An arginine sits on a helix among histidines at this site on a DinB-like domain-containing protein from Brevibacillus, with hydrophobic patches and proline-containing loops nearby. The binder is a nanobody (VHH), numbered sequentially along its chain rather than by an antibody scheme. All the structures and binding outcomes here are computed predictions, not experimental measurements.

Target sequence: MNIHAVRTELIDKVDGLSDTELNQRAMEGVWTIGQVLEHLYLTEKAVAYHVRKALSNEDVQIEPKSISLILDRSNKVQAPAPYEPTDEPKHLQDLLLKLESTRTSLLAACEGAESSQLAKKGFTHPAFGLLDINQWIEFVGLHEQRHLEQIKEIKAHLSV

Starting nanobody: QVQLVETGGGLVQAGGSLRLSCAASGRTSSILSMAWFRQAPGTEREFVALITRDGDTEYADSVKGRFVISRDNDKNMAYLQMNSLKSEDTAIYYCGAVTNYLYFSFDIVESYSYWGQGTQVTVSS

Predicted starting complex, target first:
Amino acid sequence: MNIHAVRTELIDKVDGLSDTELNQRAMEGVWTIGQVLEHLYLTEKAVAYHVRKALSNEDVQIEPKSISLILDRSNKVQAPAPYEPTDEPKHLQDLLLKLESTRTSLLAACEGAESSQLAKKGFTHPAFGLLDINQWIEFVGLHEQRHLEQIKEIKAHLSV
Amino acid sequence: QVQLVETGGGLVQAGGSLRLSCAASGRTSSILSMAWFRQAPGTEREFVALITRDGDTEYADSVKGRFVISRDNDKNMAYLQMNSLKSEDTAIYYCGAVTNYLYFSFDIVESYSYWGQGTQVTVSS
Repeated sequence: MNIHAVRTELIDKVDGLSDTELNQRAMEGVWTIGQVLEHLYLTEKAVAYHVRKALSNEDVQIEPKSISLILDRSNKVQAPAPYEPTDEPKHLQDLLLKLESTRTSLLAACEGAESSQLAKKGFTHPAFGLLDINQWIEFVGLHEQRHLEQIKEIKAHLSV
Repeated sequence: QVQLVETGGGLVQAGGSLRLSCAASGRTSSILSMAWFRQAPGTEREFVALITRDGDTEYADSVKGRFVISRDNDKNMAYLQMNSLKSEDTAIYYCGAVTNYLYFSFDIVESYSYWGQGTQVTVSS
């Protein structure tokens, strides 16, 4: 999953939303579009931090793994507290700046490293096991794609 | 709902071996990974080993080469074969299960939603 292509579509889908639309709740117990964007920020921020830390670790042998299960939205899962968005009103421009800053940090951490070097560094996902840095970048793209589909559903429900 | 029950703990001499078992029941088809953690008095619960549904394994550095995790998906069992035991392996051992593929925490223990009650392993010198 190409993280740049997913981000481009994400921005296209939310560009032009008013803060009122951003914070409109489609139904009780469902995140607003603003909350989905905040969740994306919180998750990628955590990934970026741990990617930077993993790059200083010794090389390890990491077997390729499939993580495409992330795209399967047939099972509803809840984000735990570290990735749960707040109930405070969101502002689109603030969220877009946070998303860009976190993406810049993620890419900057990998600057100057080749894909083969990134394949020797990683950290554990509790469900998928040890993932290398290339796979963690793939995780970011797949996670964002999953939530992009959620945003499309919210927009359709709200007719925006 | 998933329930986990550990068995196989006990007293063993240093250098000895012990095998722990974890039986899963309930909605076992939702389990993505199973793991062993341990907790000594006055410490936090620490990661020991995990095994994914596909059989991929990971170990804490302190147990690598001595412990082997395995899994029987048909019987909904996970096992921890502990060899060359040391006094520092003395702890309560907990089985955990993960059913959430979106959730991750850099404190890996927080990623586990289901826990057994634990089984005591005591290694005497």

The starting design is the first baseline and makes most of its contacts through CDR3. Mutations are always in the nanobody, and each mutant is compared with the baseline, the best design so far.

The first mutant is V109E, at a CDR3 valine with no steady target contact. The modelled interaction is essentially unchanged, and the baseline stays. The glutamate finds no lasting partner either, which probably explains the indifference.

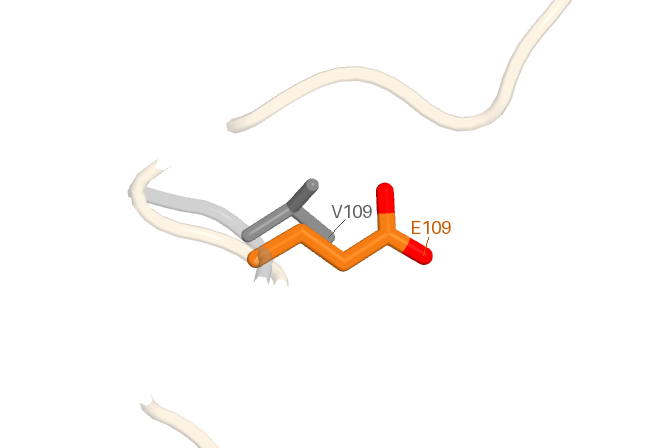
V109E, with no target residue close enough to draw; in the close-ups, old side chains are gray, new ones orange and target residues blue. Throughout, dashed lines are the polar contacts of just the one model drawn; the text follows the consensus of the predictions, so the two can differ.

Y101I/S111L changes two CDR3 residues. Y101 packs against the target's L69, I70 and F128, hydrogen-bonds to the D72 backbone, and uses its own backbone to bond to H125, while S111 rests on the target's P126. The calculation strongly disfavors the pair, and no reliable pose emerges. Isoleucine may be a poor substitute for a broad ring, but the leucine could also be responsible.

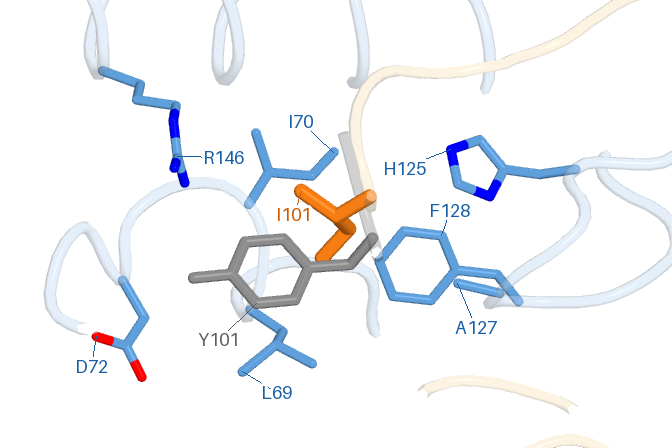
Y101I with target L69, I70, H125 and F128.

Y101D replaces the same tyrosine alone, with its contacts to the target's L69, I70 and F128. This mutant underperforms in silico. Its placement is again uncertain, though a short, charged side chain would be expected to suit that hydrophobic patch poorly.

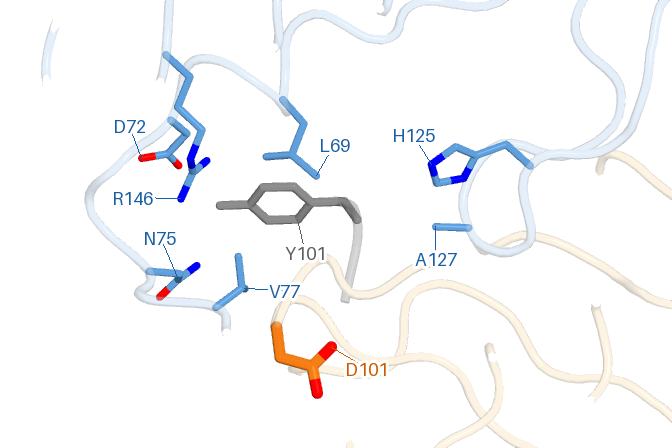
Y101D laid onto the earlier design's pose, near target L69, D72 and H125.

N100D/L102D puts two acids into CDR3. N100 touches the target's V77 and bonds to the Q78 backbone, and L102 lies against its I70, V77 and R146. The modelled interaction gets stronger, and this becomes the baseline. Both aspartates form salt bridges with R146, and D102 also hydrogen-bonds to the target's H39, H143 and H147. The carboxylates likely satisfy a polar pocket that leucine could only lean on, although this mutant cannot divide the credit. The nanobody's Y101 gives up its bond to D72 along the way.

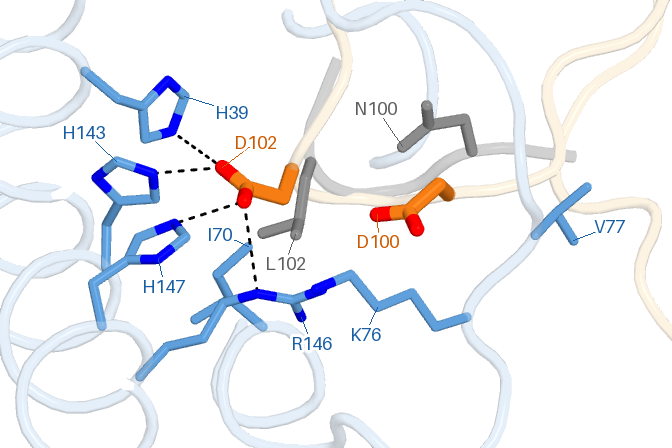
N100D/L102D with target H39, H143, R146 and H147.

In S33L/S105Q, the CDR1 serine being replaced hydrogen-bonds to the backbone of the target's P126, and the CDR3 serine touches its P82. The mutant underperforms badly in silico. The model cannot place it with confidence; leucine lacks the hydroxyl for that bond, but either larger side chain might crowd the interface.

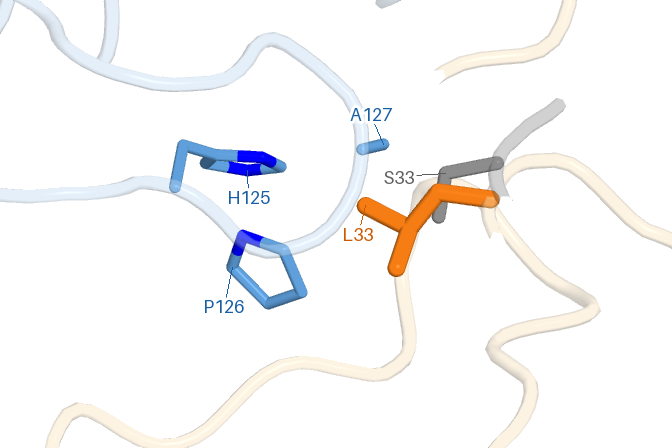
S33L beside target H125, P126 and A127.

S111G/Y114R alters the end of CDR3, where S111 contacts the target's P126 and Y114 its V77. The calculation disfavors it. Glycine only grazes P126, and arginine has no steady partner. Lost packing or a looser loop could account for the result.

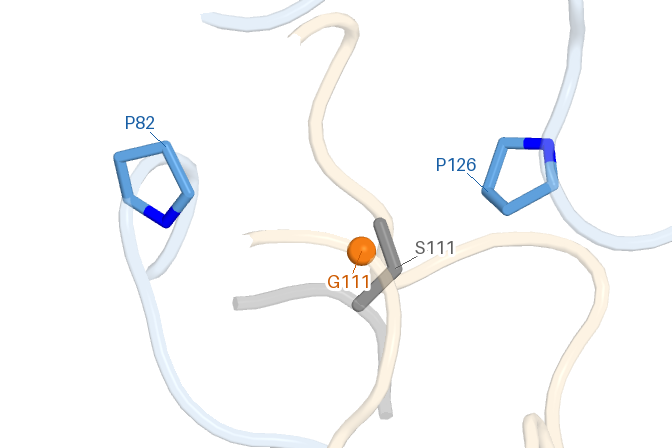
S111G with target P82 and P126.

Next is E110M/S111R, where E110 just brushes the target's P82 and S111 rests on its P126. The modelled interaction gets weaker. Methionine makes no lasting contact, arginine moves to the target's P80, and the nanobody's F106 loses a backbone hydrogen bond to target Y83. The loop may be disturbed, by either mutation.

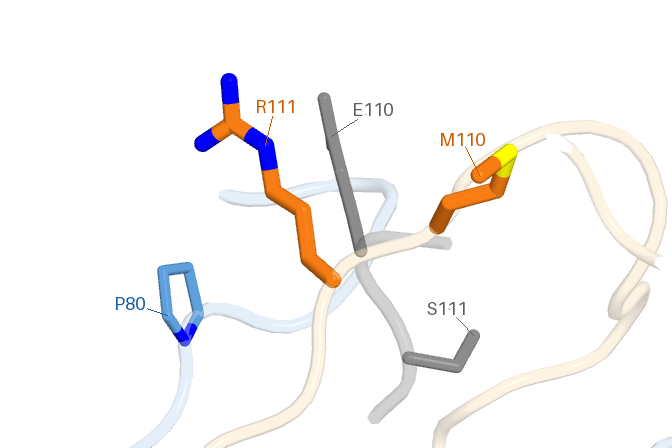
E110M/S111R near target P80, with the old binder laid onto the new pose.

S30L/F104V spans CDR1 and CDR3. S30 skims the target's N75 and V77, while F104 packs against its T43, Y83, H125, P126, W136 and F139. The pair outperforms the baseline by a wide margin in silico and replaces it. L30 now packs on V77, V104 keeps W136 and F139, and the neighboring S105 gains a backbone bond to the target's H50. A smaller residue at 104 may let the loop settle better despite touching less, though the leucine's share is unknown.

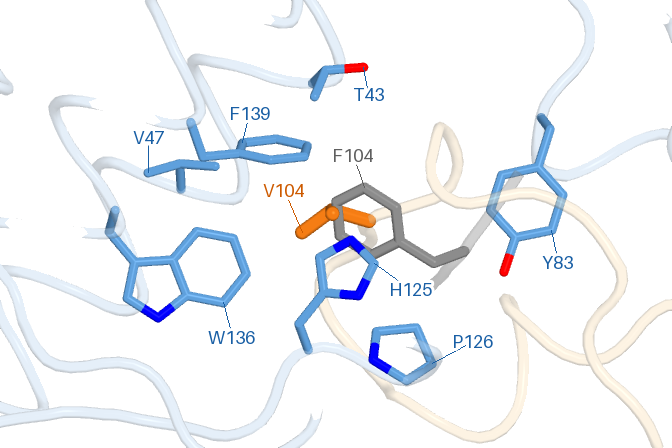
F104V with target T43, Y83, W136 and F139.

D102L/V104F restores two starting residues. D102 is bonded to the target's H39, H143, H147 and R146, and V104 sits on its W136 and F139. The modelled interaction gets much weaker. F104 regains H125 and P126, but L102 merely packs against H143 and R146, and D100 loses its salt bridge too. Losing the polar network is a plausible cause, with the larger ring possibly contributing.

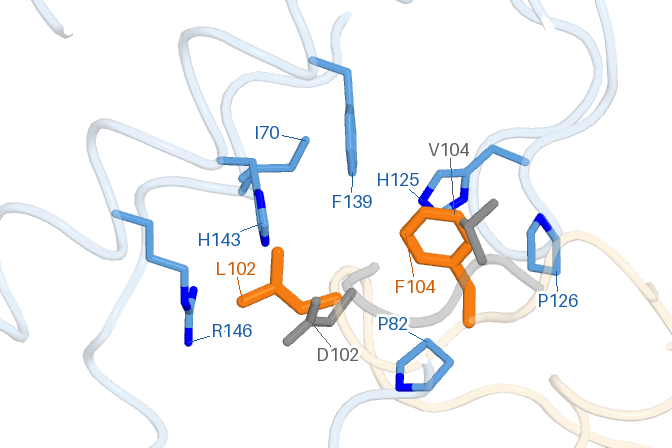
D102L/V104F with target P126, F139, H143 and R146, the old binder laid onto the new pose.

V98L/Y101F makes two conservative CDR3 swaps. V98 lightly touches the target's P126 and A127, and Y101 covers its L69, I70, H125, A127 and F128. The pair is disfavored by the calculation. L98 packs more fully on P126 and A127, and F101 keeps the main hydrophobic contacts and reaches R146, but D100's salt bridge with that arginine disappears. That loss may outweigh the packing, and it cannot be assigned to one mutation.

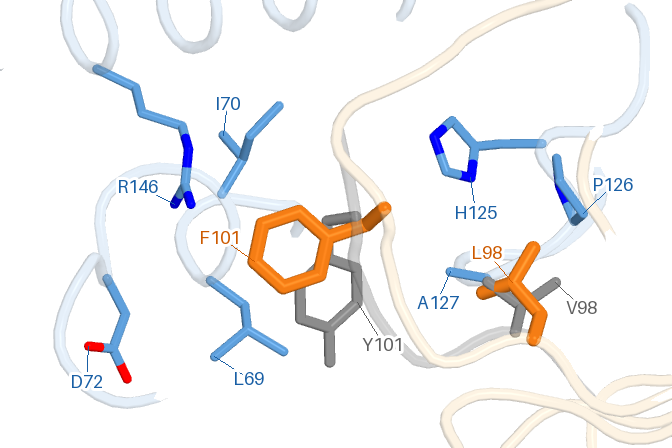
V98L/Y101F with target L69, I70, P126, A127 and R146.

Y103V changes a CDR3 tyrosine that currently packs against the target's H39. The calculation favors it, making it the new baseline. V103 packs on the target's P82 and P126, and its backbone hydrogen-bonds to H125. In CDR2, L50 gains contact with P126 and E58 bonds to the target's T124. The compact side chain seems to fit between the prolines and help the nanobody seat against this loop.

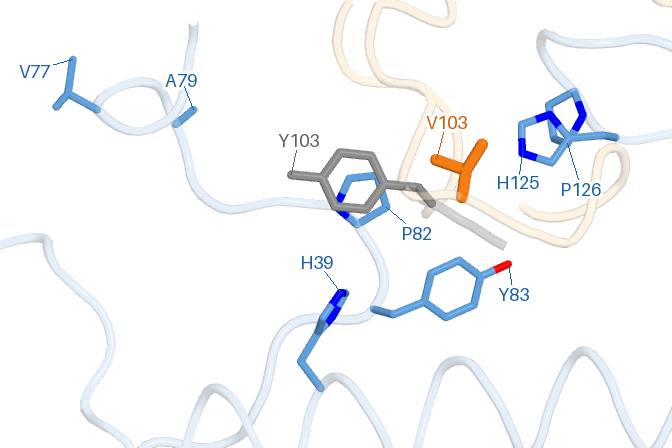
Y103V with target H39, P82, H125 and P126.

E58N/D102M replaces two acids: E58, which bonds to and packs on the target's T124, and D102, which engages its H39, H143, H147 and R146. The mutant underperforms in silico. N58 preserves the T124 contacts, whereas M102 offers only packing against I70, H143 and R146. That makes position 102 the likelier cause.

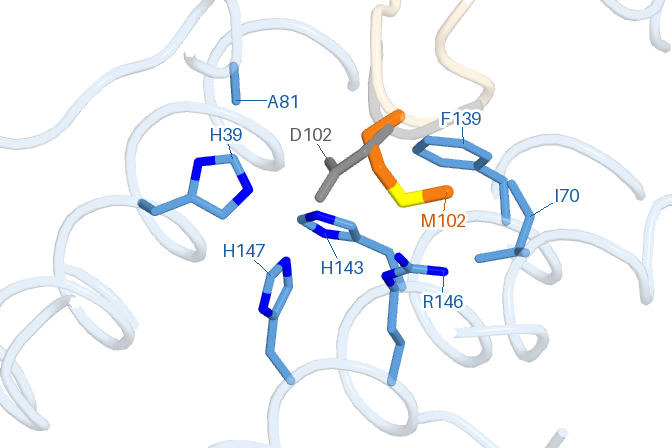
D102M with target H39, I70, H143, R146 and H147.

V98Y enlarges a residue that now rests on the target's P126. The modelled interaction becomes far weaker. Tyrosine touches P126 and A127, but the pose shifts, pulling the nanobody's L50 off P126 and its Y101 off A127. Together with the earlier leucine, this suggests little spare room at 98.

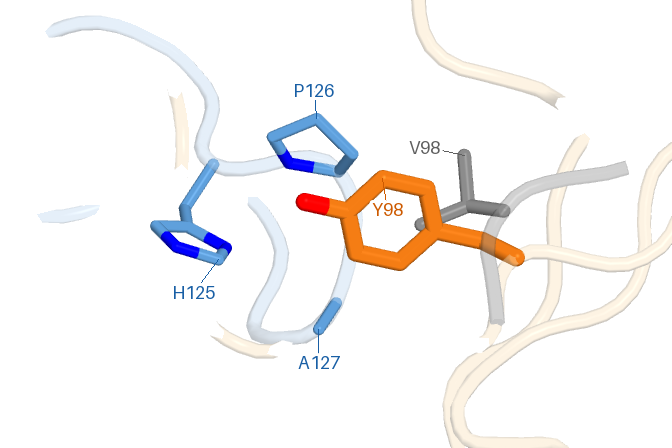
V98Y with target H125, P126 and A127.

D102Y changes only the aspartate bonded to the target's H39, H143, H147 and R146. It is heavily disfavored by the calculation. The ring packs against H39, H143 and R146 without the hydrogen bonds or salt bridge. With this position isolated, and leucine and methionine pointing the same way, the pocket appears to reward a carboxylate over bulk.

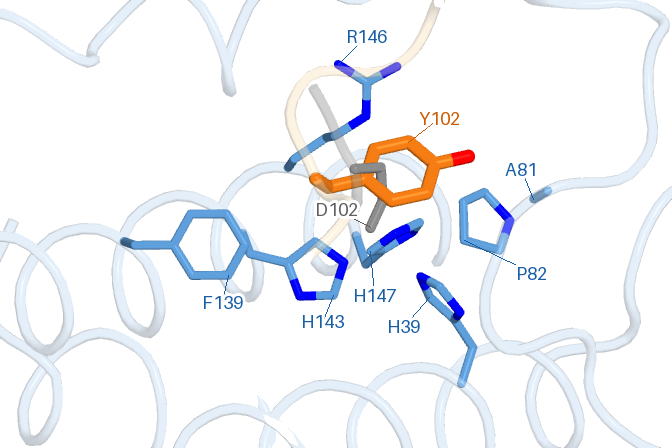
D102Y with target H39, H143, R146 and H147.

R27T/V103Y changes a CDR1 arginine that hardly reaches the target's N75 and the valine that touches its P82 and P126 and bonds to H125. The modelled interaction weakens. T27 has no steady contact, and Y103 turns toward the target's H39, A81 and A79 backbone as the pose shifts. The nanobody's L50 and V98 both leave P126. This fits the earlier preference for valine, though R27T may play a part.

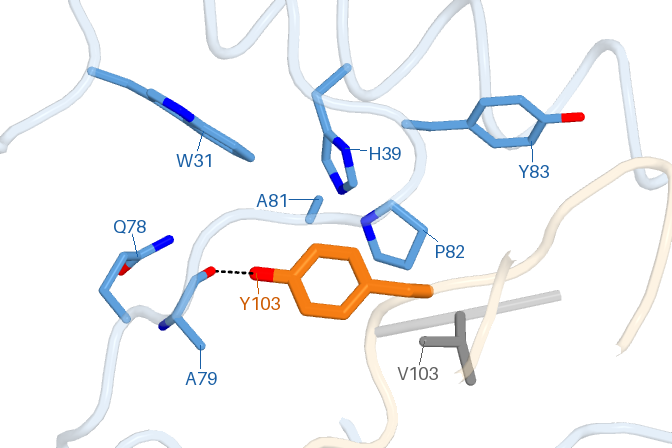
V103Y with target H39, A79, A81 and P82.

Y101S shrinks the tyrosine lying on the target's L69, I70, A127 and F128. In silico, it underperforms by a large margin. Serine keeps the backbone bond to H125 and some contact with F128, but loses the rest, and the salt bridge from the nanobody's D56 to target K65 also goes. The backbone bond apparently cannot make up for the missing ring.

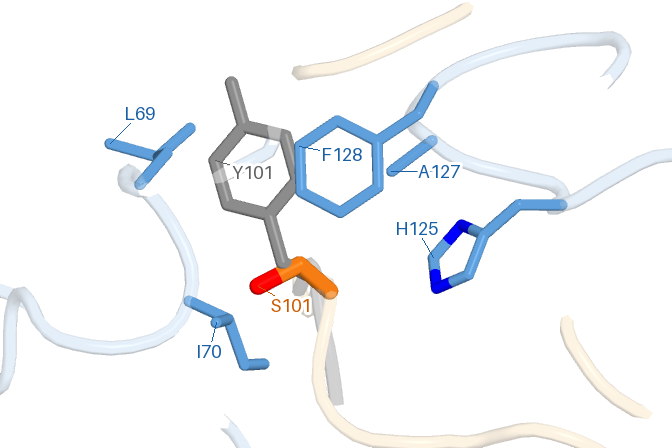
Y101S with target L69, I70, H125, A127 and F128.

S33R changes only the serine that bonds to the backbone of the target's P126. The calculation strongly disfavors it and gives no trustworthy pose. As with the leucine tried here, a larger side chain probably cannot fit where the small hydroxyl does.

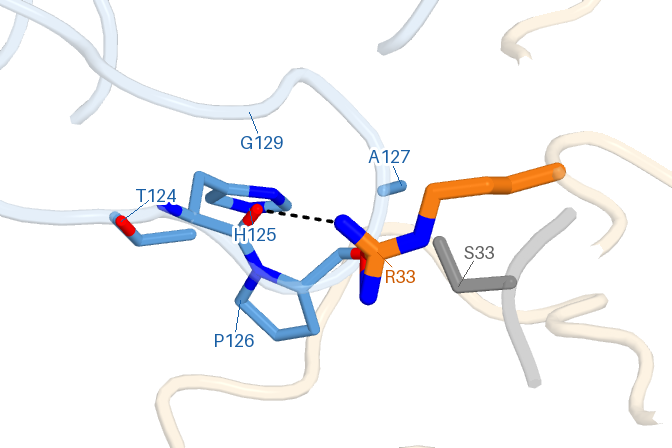
S33R with target T124, H125, P126 and A127.

The best design overall carries S30L/N100D/L102D/Y103V/F104V. Its modelled interaction is far stronger than the starting design's, and its interface is predicted with confidence.

Final nanobody: QVQLVETGGGLVQAGGSLRLSCAASGRTSLILSMAWFRQAPGTEREFVALITRDGDTEYADSVKGRFVISRDNDKNMAYLQMNSLKSEDTAIYYCGAVTDYDVVSFDIVESYSYWGQGTQVTVSS

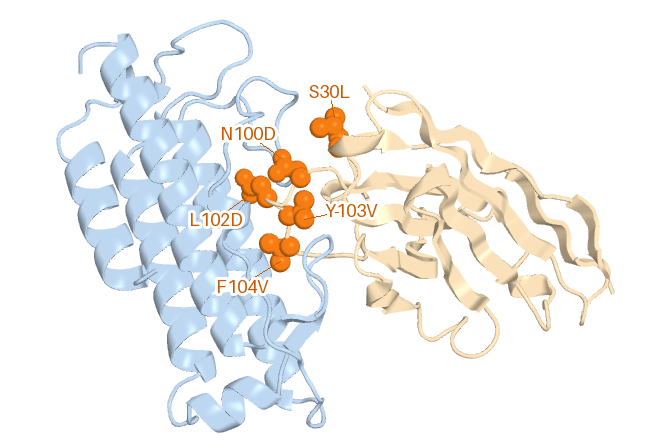
The final complex, with the target pale blue, the binder pale orange and side chains that differ from the start as orange spheres.

For this target, the predictions favor an aspartate at nanobody position 102, facing the target's H39, H143, H147 and R146, with D100 also pairing with the arginine. They favor tyrosine at 101 to cover the target's L69, I70 and F128. Compact hydrophobic residues suit the next positions: valine at 103 against the target's P82 and P126, and, less certainly, valine at 104 against its A46, V47, Y83 and W136. Around P126, the nanobody does best with a small hydrogen-bonding serine at 33 and valine at 98. Its D56, E58 and S105 add polar contacts to the target's K65, T124 and H50/Y83 respectively, though none is tested alone. L30 has no steady contact in the final model, so its value remains open.

The calculations argue against hydrophobic or aromatic replacements at 102, small polar residues at 101, and bulk at 33, 98 or 103. At those last positions, a close fit against the target's H125–A127 loop appears to matter more than a larger side chain.